# Side-chain replacements in a minibinder against a C_GCAxxG_C_C family protein

The target is a C_GCAxxG_C_C family protein from unclassified Chloroflexota.

Target sequence: MWEAYGLKNRDFLWAGTTFRGGIAGQQQAPCGAVSASALALGFRHRRSTADKEKAEKARSAAYEDAAELVKSFEEKFGAITCIGLLGVDFRDEEAMKQAKESKILEKKCHAQVQFAIEKLYEIEKRRA

Starting binder: SEVLKKILDIFEEALEKGGSEEVIEEAVEKAVEVVEKEASGEESESAEILIMAIALILRASPP

All structures and effects described here are computed by a structural model and remain unverified by experiment.

## 1. Leu8→Met

In predicted binding, the Leu8→Met variant is essentially unchanged. Leu8, in the binder's first helix, rests against target Tyr121, and methionine also reaches target Ile117 and Glu118. Binder Arg59 meanwhile loses its contacts with target Trp14 and Thr17. The starting binder remains the best design so far.

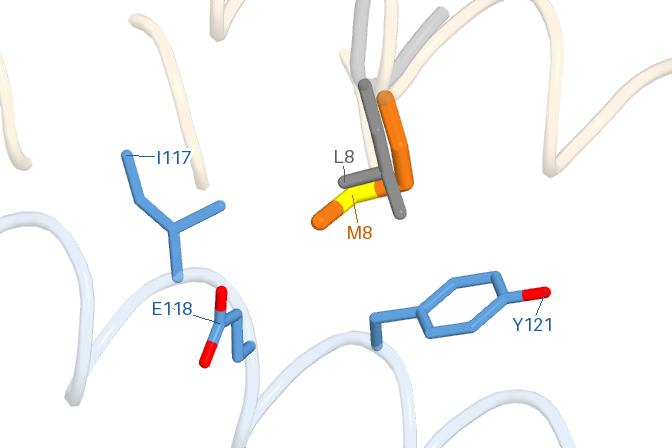
Leu8→Met beside target Ile117, Glu118 and Tyr121, with the old side chain gray, the new one orange and target residues blue, as in all close-ups. These views use one predicted model apiece and draw its polar contacts as dashes; some don't hold up in repeat predictions, and the text doesn't count them.

## 2. Leu15→Ile and Leu56→Val

Together, Leu15→Ile and Leu56→Val are predicted to make the binder hold the target less tightly. In the first helix, Ile15 keeps target His110 but loses Val113. In the third, Val56 keeps target Phe12 and Leu13 but exchanges Leu39 and Ala40 for Ala36. Reduced nonpolar contact at either site could be responsible, and neither replacement is kept.

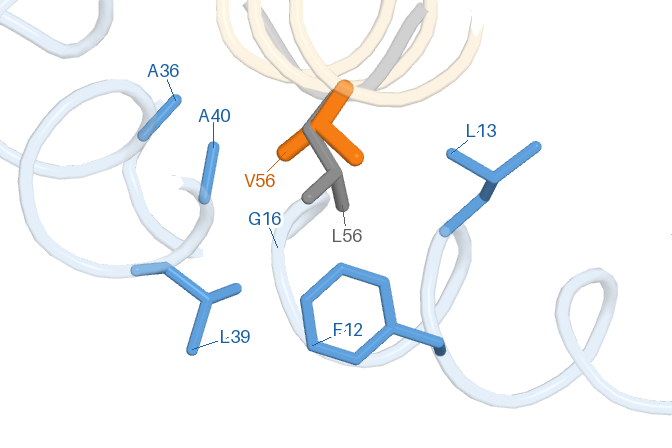
Leu56→Val among target Phe12, Leu13, Ala36, Leu39 and Ala40.

## 3. Ile57→Gln

The effect of Ile57→Gln is to reduce predicted binding sharply. Ile57, in the third helix, occupies a hydrophobic pocket formed by target Ala33, Ala36, Val113, Ala116, Ile117 and Leu120. Glutamine retains only Ala36 and forms a hydrogen bond to target Ser37. That bond probably cannot repay the cost of placing an amide in nonpolar surroundings, and isoleucine stays.

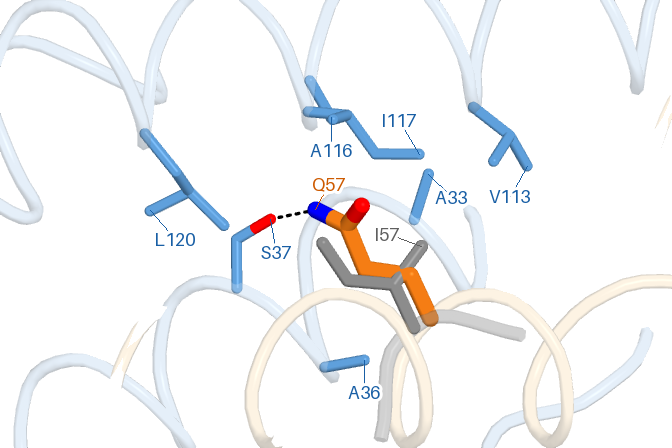
Ile57→Gln with target Ala36, Ser37, Val113, Ile117 and Leu120.

## 4. Leu4→Arg

Binding of the Leu4→Arg variant is predicted to be impaired. Both side chains touch target Tyr121 from the first helix, while binder Met52 loses target Ala40. A positive charge may be unwelcome near target Lys125, although the contacts do not establish this. Leucine is retained.

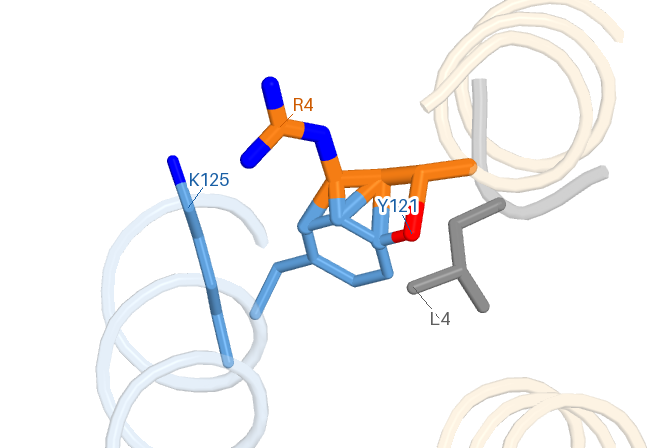
Leu4→Arg near target Tyr121 and Lys125.

## 5. Arg59→His

Arg59→His is expected to make the binder grip the target more tightly. Late in the third helix, histidine preserves the contact with target Leu13 and the backbone hydrogen bond to Arg20, but gives up Trp14 and the hydrogen bond to Thr17.

The binder's first helix gains contacts, with Leu4 meeting target Lys125, Lys5 meeting Tyr121 and Leu8 meeting Ile117. The benefit may therefore come from a small adjustment in how the whole binder sits. This becomes the best design so far.

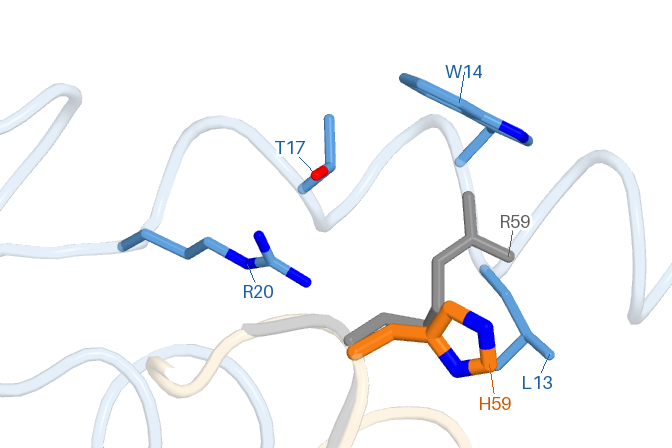
Arg59→His beside target Leu13, Trp14, Thr17 and Arg20.

## 6. Ala60→Pro

In the model, Ala60→Pro weakens binding. Ala60 lies against target Phe19 and Gly32, whereas proline contacts Arg20 and makes a backbone hydrogen bond to Thr17. The binder shifts, and its Ser61 loses a backbone hydrogen bond to target Arg20. Proline lacks the amide hydrogen needed within a helix and may distort the end of this one. It is not kept.

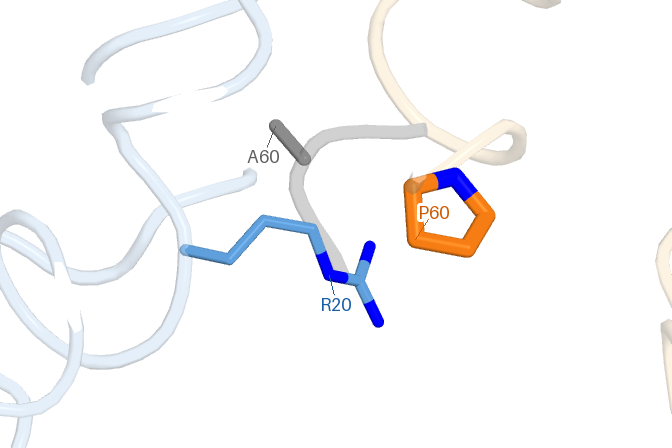
Ala60→Pro near target Arg20, with the old binder laid onto the new pose.

## 7. Lys5→Ile

Predicted binding is impaired in the Lys5→Ile variant. Lysine lies along target Tyr121, which isoleucine only grazes, and the neighbouring binder residues Leu4 and Leu8 lose contacts with the same target helix. A long, flexible side chain may suit this position better than a short, branched one. Lysine stays.

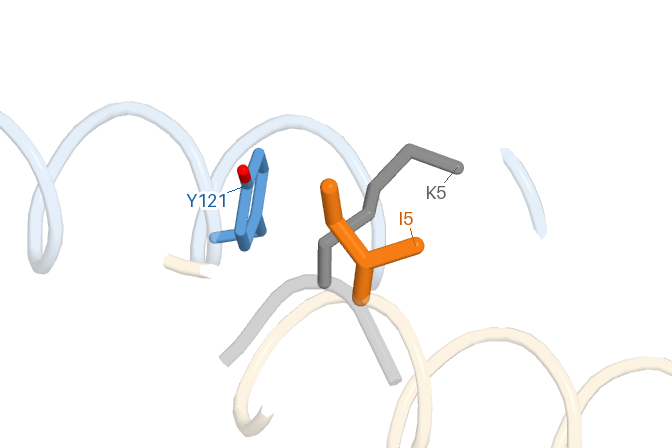
Lys5→Ile beside target Tyr121.

## 8. Leu50→Met and Ile57→Phe

With Leu50→Met and Ile57→Phe, the binder is predicted to hold the target far less tightly. Leu50, in the third helix, originally touches target Leu120 and Tyr121, and Ile57 fills the adjacent pocket. The variant cannot be placed reliably on the target, so its contacts are unknown. An aromatic ring may be too bulky for the pocket, but methionine could also contribute. Both are discarded.

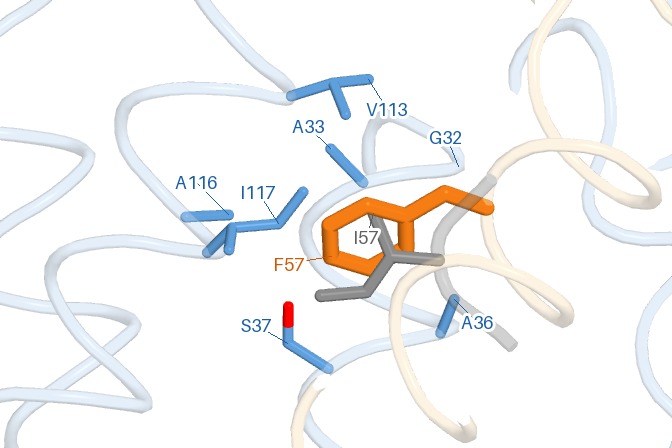
Ile57→Phe with target Ala33, Ala36, Ser37, Val113 and Ile117.

## 9. Leu50→His

What Leu50→His does is to cut predicted binding substantially. Histidine keeps target Tyr121 but exchanges Leu120 for Glu124. Binder Leu4, Lys5 and Leu8 also lose the contacts that arrived with His59. A polar ring probably fits poorly against this hydrophobic stretch and disturbs the seating of the first helix. Leucine is retained.

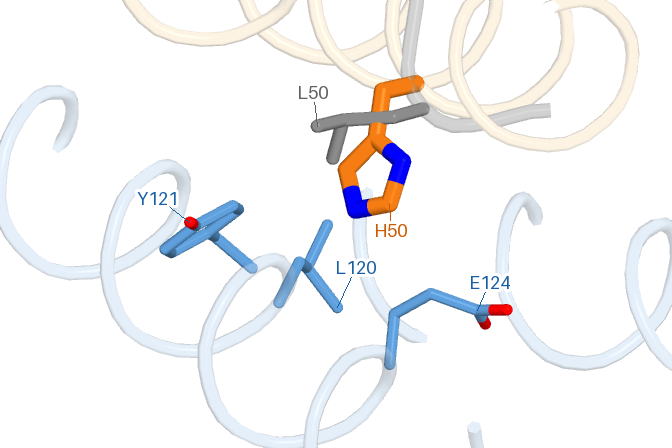
Leu50→His beside target Leu120, Tyr121 and Glu124.

## 10. Leu15→Val and Glu48→Trp

The variant carrying Leu15→Val and Glu48→Trp shows little change in predicted binding. Val15 retains target His110 and Gln114 but loses Val113, and binder Glu16 loses its hydrogen bond to His110. In the third helix, Trp48 touches target Trp2, as glutamate did. Either both replacements are tolerated or their effects cancel, and neither is carried forward.

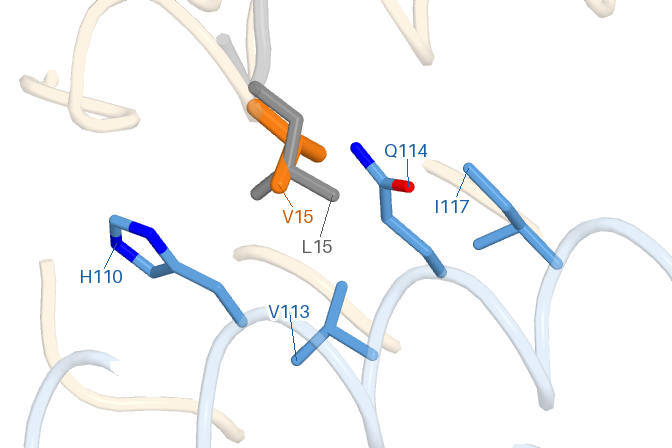
Leu15→Val near target His110, Val113, Gln114 and Ile117.

## 11. Leu8→Ala and Ala60→Leu

Leu8→Ala with Ala60→Leu is expected to loosen the binder's hold greatly. Ala8 still touches target Tyr121 but no longer reaches Ile117 or Glu118. Leu60 extends among target Gly16, Thr17, Arg20, Gly32 and Ala36, while binder Ile57 loses Ser37 and Ile117. Lost packing at position 8, crowding at position 60, or both could explain the result. The pair is dropped.

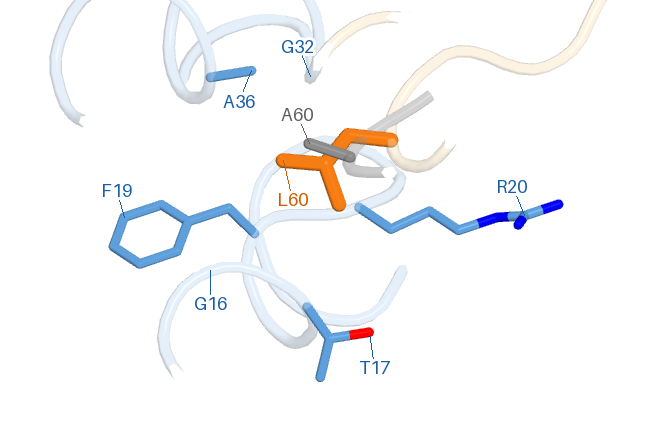
Ala60→Leu among target Gly16, Thr17, Phe19, Arg20, Gly32 and Ala36.

## 12. Ser1→Thr

Ser1→Thr lowers predicted binding by a large margin. The binder's N-terminal serine only brushes target Lys125, and threonine makes no lasting contact with the target. So small a difference does not explain the outcome. Serine stays.

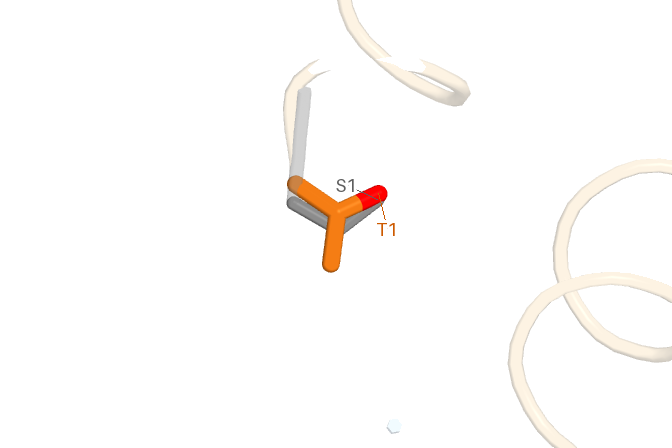
Ser1→Thr, with no target residue close enough to be drawn.

## 13. Lys5→Arg and Ile54→Ala

Computed binding is about the same with Lys5→Arg and Ile54→Ala. Arg5 gives up the contact with target Tyr121 and brings its positive charge close to that of Lys125. Ala54, in the third helix, still touches target Ile117, which binder Leu58 now meets too. Gains and losses may balance, and neither replacement is kept.

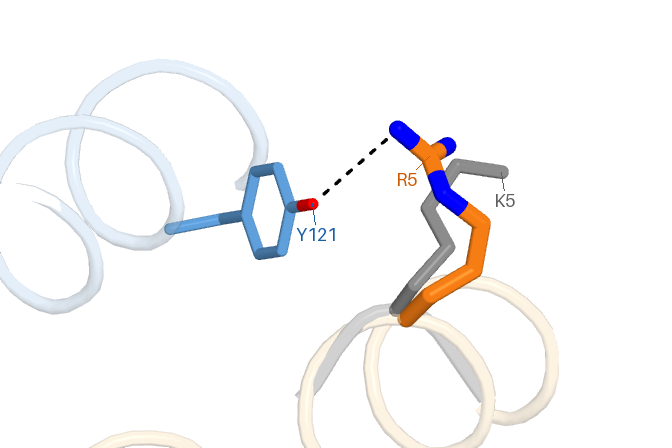
Lys5→Arg near target Tyr121.

## 14. Pro62→Gln

Pro62→Gln is predicted to tighten the binder's hold. In the C-terminal tail, proline touches target Cys109, whereas glutamine lies against Arg20. Binder His59 gains a hydrogen bond to the backbone of target Leu13, and binder Ser61 loses its backbone bond to Arg20. Removing the rigid proline may let the end of the third helix settle more favorably. This becomes the best design so far, with His59 retained.

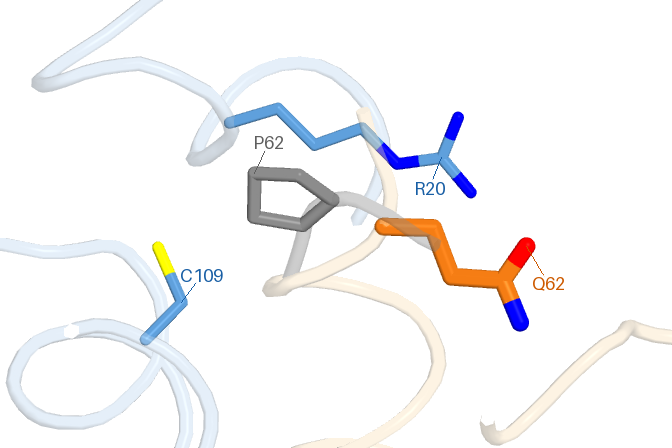
Pro62→Gln with target Arg20 and Cys109.

## 15. Ile49→Asn and Ser61→Asn

The combined effect of Ile49→Asn and Ser61→Asn is to strengthen predicted binding. Asn49, early in the third helix, touches target Arg44 as isoleucine did. At the far end, Ser61 only skims target Gly32, Ala33 and Val113, but Asn61 forms hydrogen bonds to the backbone of Gly32 and Ala33 and rests against Val113.

These bonds are a plausible source of the gain, since glycine and alanine leave the backbone accessible, but neither replacement is tested alone. Both join His59 and Gln62 in the best design so far.

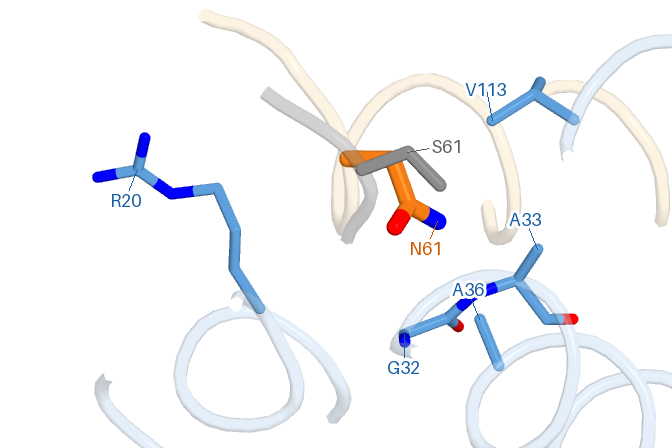
Ser61→Asn beside target Gly32, Ala33 and Val113.

## 16. Asp9→Asn and Leu56→Ile

Predicted binding is practically unchanged in the variant with Asp9→Asn and Leu56→Ile. Binder position 9 has no stable target contact with either side chain. Ile56 keeps target Phe12, Leu13 and Ala40 and adds Leu39 and Phe43. This patch appears to accept either isomer, and neither replacement is adopted.

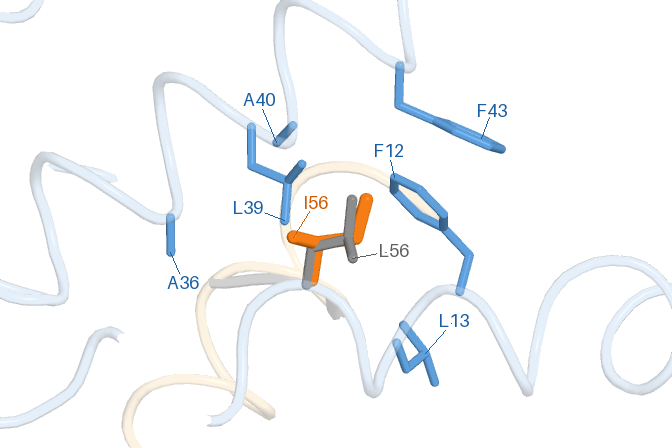
Leu56→Ile among target Phe12, Leu13, Leu39, Ala40 and Phe43.

## The final design and what the target favors

The best design overall is design 15, which carries Ile49→Asn, Arg59→His, Ser61→Asn and Pro62→Gln. Its interface is modelled with confidence, and its predicted binding is far better than that of the starting binder.

Final binder: SEVLKKILDIFEEALEKGGSEEVIEEAVEKAVEVVEKEASGEESESAENLIMAIALILHANQP

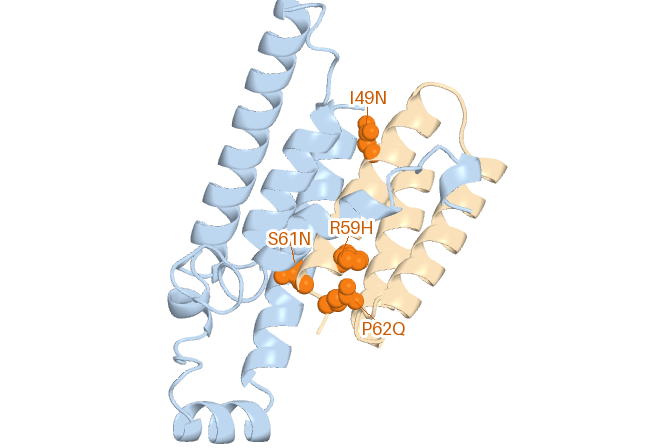
The final complex, with the target pale blue, the binder pale orange and side chains that differ from the start as orange spheres.

The predictions favor an aliphatic core on the binder's third helix, with Ile57 against target Ala36, Ile117 and Leu120, and Leu50 against Leu120 and Tyr121. Leucine or isoleucine at position 56 covers target Phe12, Leu13 and Ala40. On the first helix, they favor Leu4, Lys5 and either leucine or methionine at position 8, gathered around target Tyr121.

Near the C-terminus, the predictions favor polar side chains around a small Ala60. His59 and Asn61 form hydrogen bonds to the target backbone, and glutamine is preferred to proline at position 62. The support for Asn61 is shared with Asn49, which lies against target Arg44.

The replacements to avoid, on the same predictions, are glutamine at binder position 57, histidine at 50, arginine at 4, isoleucine at 5, proline at 60 and, for unexplained reasons, threonine at 1. Larger side chains at 57 or 60 and smaller ones at 8 or 56 are also suspect, although each is tested only as part of a pair.